Mutational series of a minibinder against the bacterial growth inhibitor PemK

Target, PemK: MSKGRIVLVPFPFTDLSGQKVRPALILHVSRGEDCIVAFITSGVPKKKYPFDVRIKASSRNGLKLDSVIKIDKIATLQKKIVIGELGTLESVAMQAVDRAIRKLLQL

Starting binder: ESLRERLLRALRREYRKYVRSFRAEAAARGASPGKRREGLRRLRRMFRQDRRDIRNGSEEFEEEYEEEEDLFDDFEASWEYYFDYIARQILQ

Folding the sequences together gives this model.
């Protein structure tokens, strides 16, 4: 588990969905029990939102559908809840993520 | 028909679909009875968890979904990721 890995996590999206299984991008792995992720939604919406990073599914990243990394949907999760690893985000896409994070945090 | 009722219907559809897919793949690989039972048990557990959460959850639409279709697409993709994970873990 390291920054740039795409992992599968169970987490609630809404009260309706409860404990859903979703891909997430690892942004940071602490020395302790936690990691920081950005959630990934399957499908690419028609409207382009700020802080959405669109990514194409590939064998390297392990996504099944073209998807969107939601940079404004960051969470701290326990490492132990990670169900598995899907792959690694391509370097160009990771650079786009880094730029989006800096913009979100106004750095 | 309410959002909750539509989600429950989608849940039943996904569950039935992936039970059939798991049985077919398990048969194709000659999986042991124990592996077959474990995979079906995990699919049923996921179904029961989702059903409980949908029944007890709010019907409010989340801000991050610009359309209801996006919510259902994500829900279906979640089941596909889970199925692929358990099939790999159990039948590999």
């Amino acid at each position: 588990m390291s920054k740039g890995r795409i992992v599968l996590v169970p987490f609630p999206f809404t009260d309706l969905s409860g404990q859903k299984v979703r891909p997430a991008l690892i942004l940071h792995v602490s020395r302790g029990e936690d990691c920081i992720v950005a959630f990934i939604t399957s499908g690419v919406p028609k409207k382009k939102y700020p802080f959405d990073v669109r990514i194409k599914a590939s064998s390297r990243n392990g996504l099944k559908l073209d998807s969107v990394i939601k940079i404004d949907k960051i969470a701290t999760l326990q490492k132990k809840i990670v169900i598995g690893e899907l792959g690694t985000l391509e370097s160009v896409a990771m650079q786009a993520v880094d730029r989006a994070i800096r913009k979100l945090l106004q750095l | 028909e309410s959002l909750r009722e539509r989600l429950l219907r989608a849940l039943r559809r996904e569950y039935r679909k992936y039970v059939r897919s798991f049985r077919a793949e398990a048969a194709a690989r000659g999986a042991s009875p124990g592996k077959r039972r474990e995979g079906l048990r995990r699919l049923r557990r996921m179904f029961r968890q989702d059903r409980r959460d949908i029944r007890n959850g709010s019907e409010e639409f989340e801000e991050e979904y610009e359309e209801e279709e996006d919510l259902f697409d994500d829900f279906e993709a979640s089941w596909e990721y889970y199925f692929d994970y358990i099939a790999r873990q159990i039948l590999q």

All structures and effects came from computational predictions of the interface, and none was confirmed by experiment.

Candidate 1 introduced Y65E+Y81W into the starting binder, the initial reference. Binder Tyr65, in a loop, grazed target Arg22, while Tyr81, on helix 4, lay against target Leu8, Pro23, Leu63, Lys64 and Leu86 and hydrogen-bonded to the Lys64 backbone. The candidate ranked far worse. No reliable binding mode was predicted; tryptophan may have been too bulky for this largely hydrophobic pocket, although the mutations were not separated.

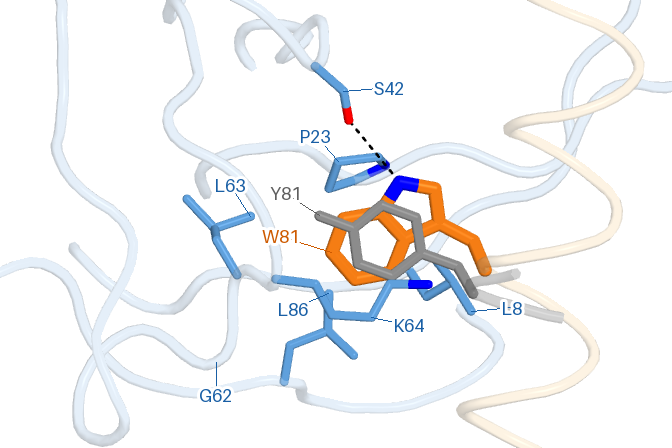
Y81W beside target Leu8, Pro23, Lys64 and Leu86, with the old side chain in gray, the new one in orange and target residues in blue. Throughout, dashed lines are the polar contacts of just the one model drawn; the discussion ignores those that don't recur across predictions.

Candidate 2 carried E59M+E62L on helix 3, where Glu59 brushed target Leu16 and Glu62 made no consistent contact. Predicted affinity was essentially unchanged. Neither new side chain engaged PemK, so the added hydrophobic surface probably went unused.

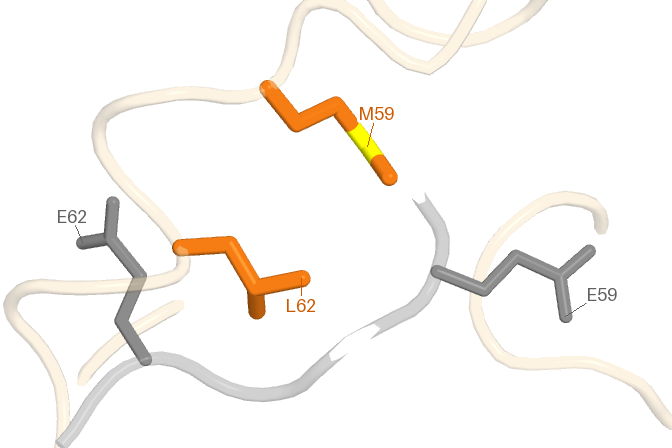
E59M+E62L, with the old binder superimposed on the new pose and no target residue near enough to draw.

In candidate 3, D50E lengthened a helix 2 aspartate that lightly touched target Gln19. It ranked level with the reference. Glu50 reached target Lys20 and binder Arg45 met target Ser17, but these contacts apparently added little.

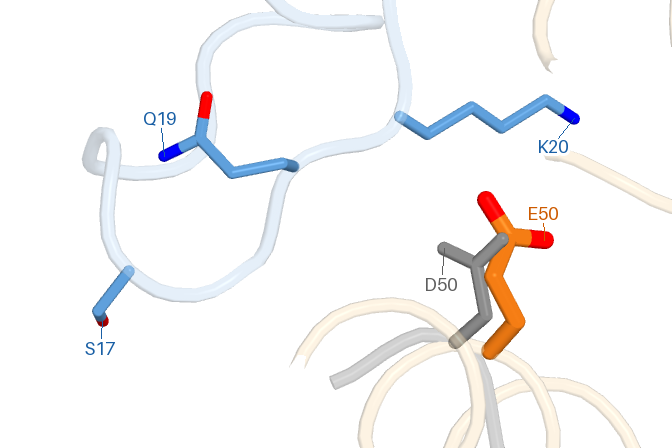
D50E with target Ser17, Gln19 and Lys20.

Candidate 4, Y81I+D84Q, replaced the pocket tyrosine and its helix 4 neighbor Asp84, which formed a salt bridge with target Lys64. It underperformed severely in silico. The binder could not be placed with confidence, possibly reflecting loss of the ring, the charge pair or both.

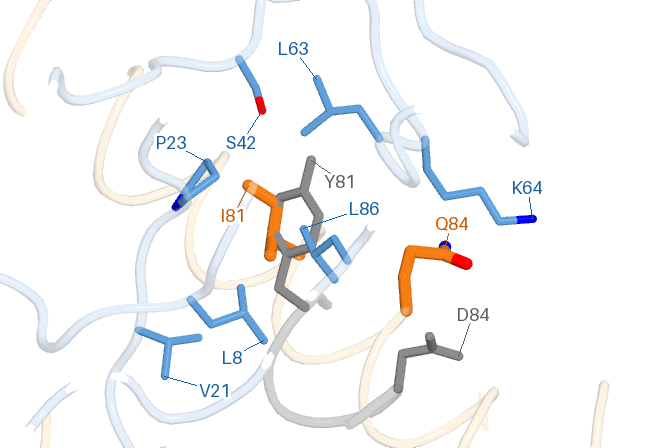
Y81I+D84Q with target Leu8, Pro23, Lys64 and Leu86.

Candidate 5 combined E59M+Y81M, altering the marginal contact with target Leu16 and the residue in the pocket. Predicted affinity was far lower, and no dependable complex emerged. Since E59M had been tolerated in candidate 2, the likelier cause was Met81, which is hydrophobic but lacks tyrosine's rigid ring and hydroxyl.

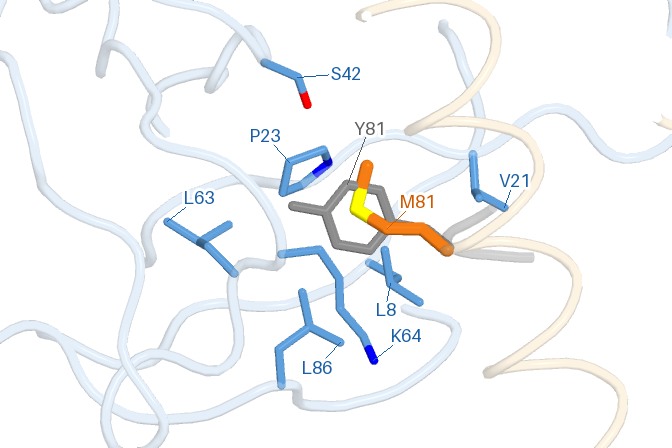
Y81M with target Leu8, Pro23, Leu63 and Leu86.

Candidate 6 introduced D73L on helix 4, where Asp73 had no persistent contact with PemK. It ranked better and became the reference. Leu73 rested against target Leu65, suggesting that a nonpolar side chain could cover hydrophobic surface that the carboxylate had left unused.

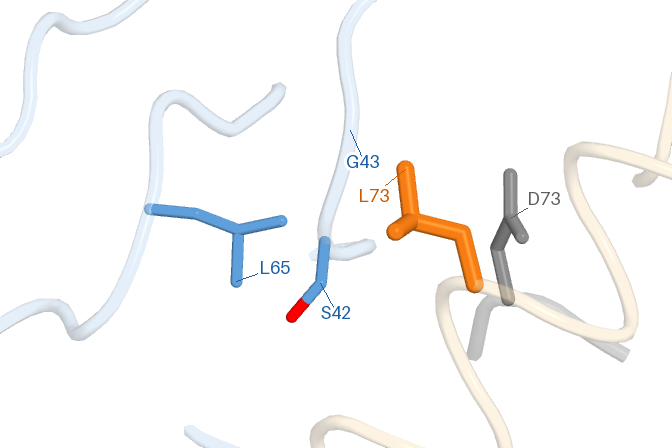
D73L with target Ser42, Gly43 and Leu65.

In candidate 7, Y65Q replaced the loop tyrosine, which in the new reference hydrogen-bonded to target Lys20. The ranking hardly moved. Gln65 had no lasting contact with the target, implying that this hydrogen bond contributed little.

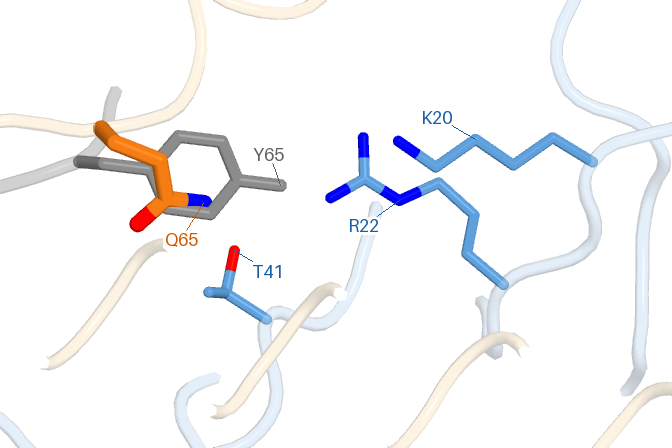
Y65Q with target Lys20, Arg22 and Thr41.

Candidate 8, D53N, neutralized a helix 2 aspartate lying against target Gly18. Predicted affinity stayed about the same. Asn53 lay against target Ser17 instead, so the charge appeared dispensable when a similarly sized polar group took its place.

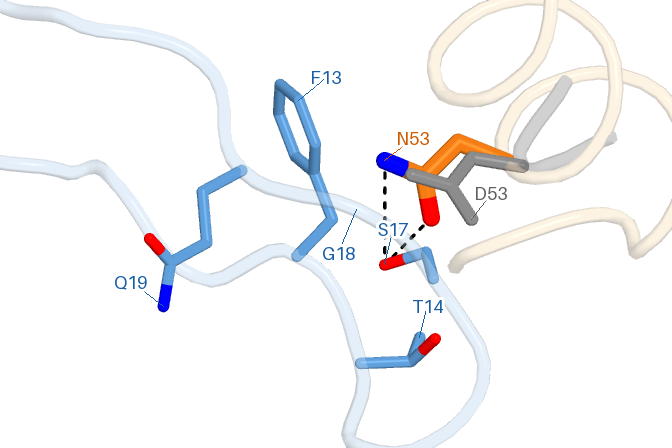
D53N with target Phe13, Ser17, Gly18 and Gln19.

Candidate 9 carried D53L+E80F, replacing the same aspartate and Glu80 of helix 4, which leaned on target Lys64. It ranked worse than the reference. Leu53 lost steady contact with PemK, and although Phe80 still touched target Lys64, the salt bridge from binder Asp84 to that lysine disappeared. Either loss could have accounted for the decline.

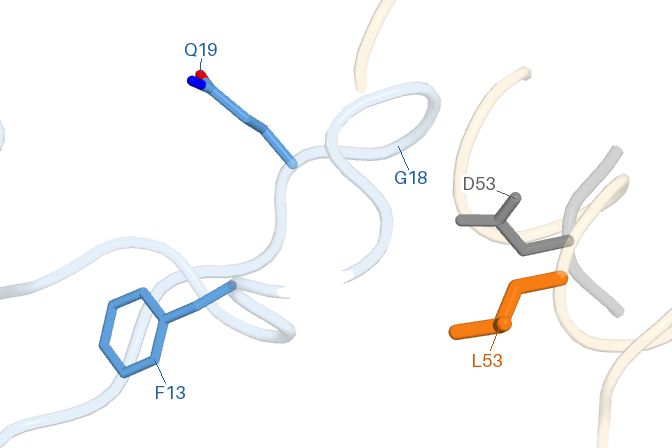
D53L with target Phe13, Gly18 and Gln19.

Candidate 10 applied M46S+D50E to helix 2, where both original residues only skimmed target Gln19. It outperformed the reference in silico, and both mutations were carried forward. The binder shifted on the target, with Ser46 grazing target Gly18 and Gln19 and Glu50 meeting target Lys20. D50E alone had been neutral in the starting binder, so the smaller serine may have allowed a better seating, but M46S was not tested alone.

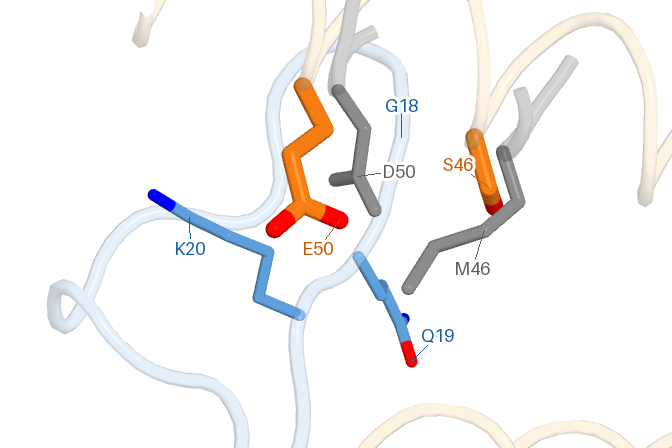
M46S+D50E with target Gly18, Gln19 and Lys20.

Candidate 11, S78A+E80V, altered helix 4, where Ser78 hydrogen-bonded to the backbone of target Val21 and Glu80 contacted target Lys64. Predicted affinity was much lower. Ala78 scarcely reached Val21, whereas Val80 stayed against Lys64. Binder Glu66 also moved from target Lys47 to Tyr49, and binder Asp70 left target Pro45. Loss of the serine hydroxyl was a plausible cause, though removal of the Glu80 charge could have contributed.

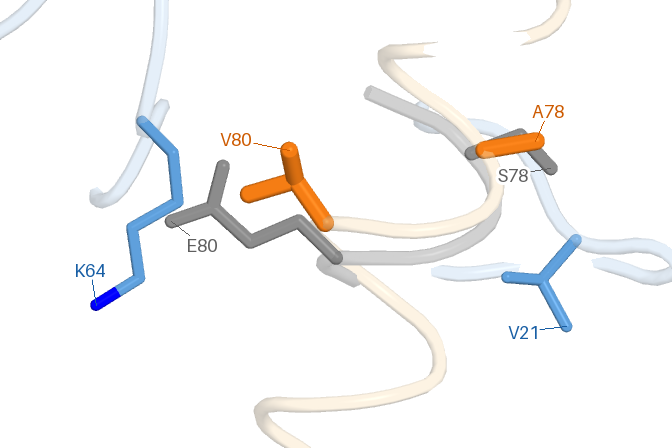
S78A+E80V with target Val21 and Lys64.

In candidate 12, L73Q+Y81I replaced the leucine that now covered target Gly43 and Leu65, together with the pocket tyrosine. It ranked far worse. The prediction gave no trustworthy arrangement, perhaps because both hydrophobic patches were disturbed at once.

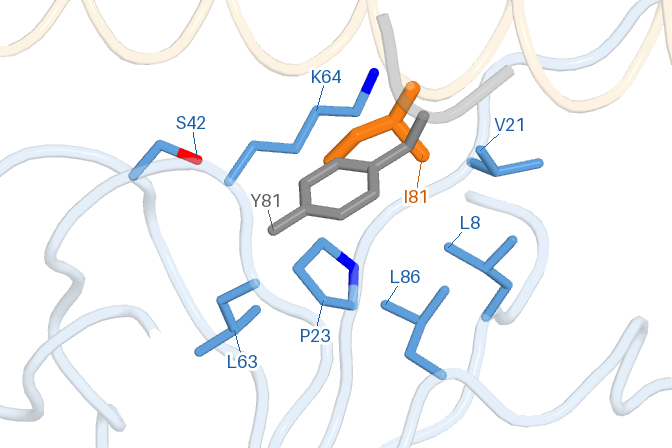
Y81I with target Leu8, Val21, Pro23 and Leu86.

Candidate 13 introduced Q49A on helix 2, where Gln49 made glancing contact with target Gly18. It performed on a par with the reference in silico and was not retained. Ala49 met target Phe13, binder Ser46 hydrogen-bonded to the target Gln19 backbone, and binder Glu50 formed a salt bridge with target Lys20. Loss of the bridge between binder Asp74 and target Arg22 may have offset these gains.

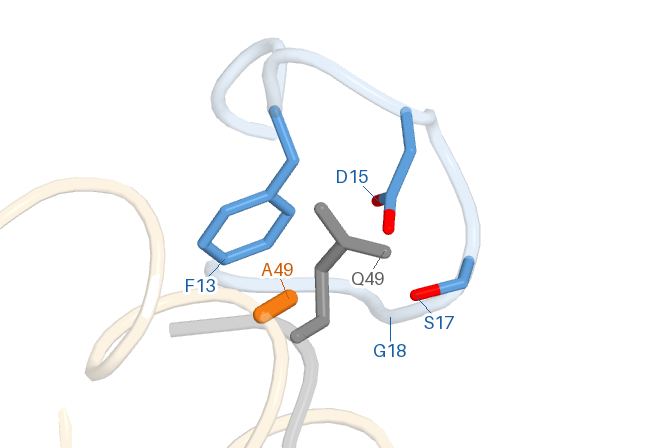
Q49A with target Phe13, Asp15, Ser17 and Gly18.

Candidate 14, F61W+Y81F, exchanged aromatic residues at Phe61, which brushed target Lys20 from helix 3, and at the pocket tyrosine. Predicted affinity was far lower, with no well-defined binding mode. Phenylalanine lacks the hydroxyl that presumably bonded to the target Lys64 backbone, which suggested that a ring alone was insufficient, although the bulkier Trp61 could also have been responsible.

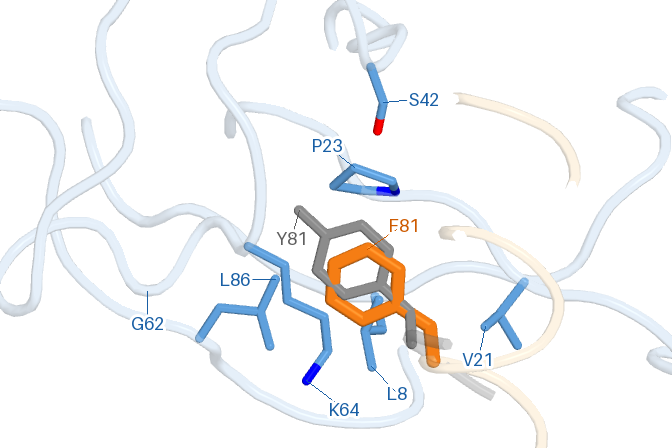
Y81F with target Pro23, Gly62, Lys64 and Leu86.

Candidate 15 carried only Y81T, placing a short, branched residue where tyrosine had filled the pocket. It ranked far worse. The complex again could not be modelled reliably, showing that replacing Tyr81 was enough by itself. Threonine probably could neither span the pocket nor bring its hydroxyl to the target Lys64 backbone.

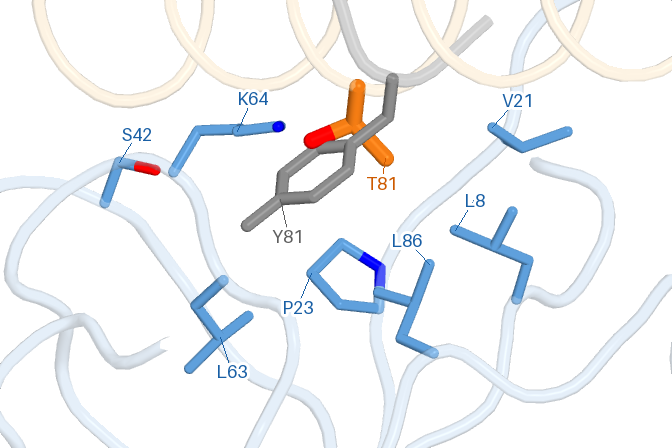
Y81T with target Leu8, Pro23, Leu63 and Lys64.

Candidate 16 combined L73P+E80K on helix 4, where Leu73 contacted target Gly43 and Leu65 and Glu80 contacted target Lys64. It underperformed the reference in silico. Pro73 only grazed target Ser42, while Lys80 remained against Lys64. Binder Glu66 gained a salt bridge to target Lys47 and binder Asp74 settled against Ser42, but lost hydrophobic packing, helix strain from proline or repulsion between the lysines may have outweighed these additions.

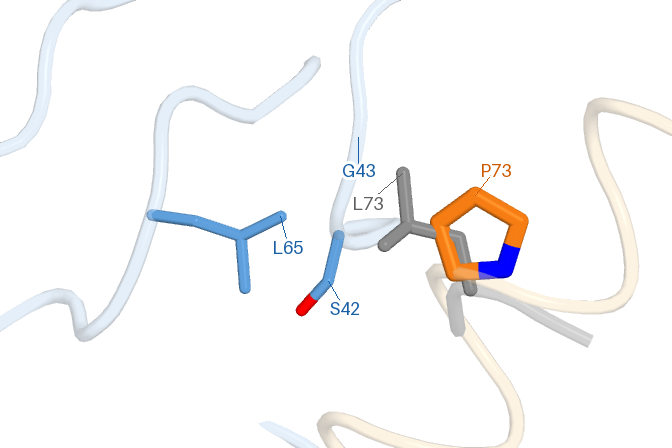
L73P with target Ser42, Gly43 and Leu65.

Candidate 17 carried Y65F+D70I. Loop residue Tyr65 lightly touched target Arg22 and Thr41, and Asp70 of helix 4 lay against target Pro45. Predicted affinity was higher, and the candidate became the reference. Phe65 pressed against Thr41, and Ile70 extended along target Gly43, Val44 and Pro45. Binder Glu50 formed a salt bridge with target Lys20, and binder Glu67 met Pro45 and hydrogen-bonded to the target Lys46 backbone, while binder Glu66 left target Lys47. Nonpolar side chains probably fitted this stretch of PemK more closely, though neither mutation could be credited alone.

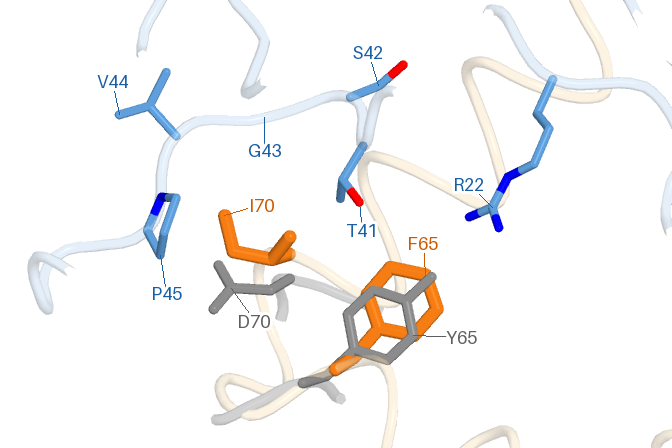
Y65F+D70I with target Arg22, Thr41, Gly43, Val44 and Pro45.

Candidate 17 was the best design overall. It carried M46S+D50E+Y65F+D70I+D73L and ranked far better than the starting binder.

Final binder: ESLRERLLRALRREYRKYVRSFRAEAAARGASPGKRREGLRRLRRSFRQERRDIRNGSEEFEEEFEEEEILFLDFEASWEYYFDYIARQILQ

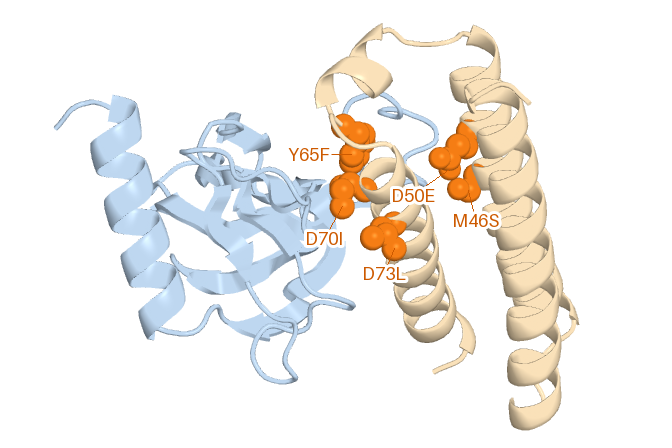
The whole final complex, with PemK in pale blue, the binder in pale orange and side chains that differ from the start as orange spheres.

Overall, the predictions favored a binder anchored through helix 4, with tyrosine at position 81 to fill the pocket of target Leu8, Pro23 and Leu86 and bond to the Lys64 backbone. They also favored leucine at 73 against target Leu65 and, as pairs, nonpolar Phe65 and Ile70 along target Thr41 to Pro45, and small Ser46 and acidic Glu50 beside target Gln19 and Lys20. The best design kept polar links from binder Ser78 to the target Val21 backbone, from binder Asp74 to target Arg22 and from binder Asp84 to target Lys64, with binder Glu80 alongside. The mutations tried at binder positions 49, 59 and 62 made little difference. Replacing Tyr81 was the clearest change to avoid. Candidates that removed the Ser78 hydroxyl, Leu73 or the acids at 80 and 84 also ranked worse, although each of those changes was seen only together with another mutation.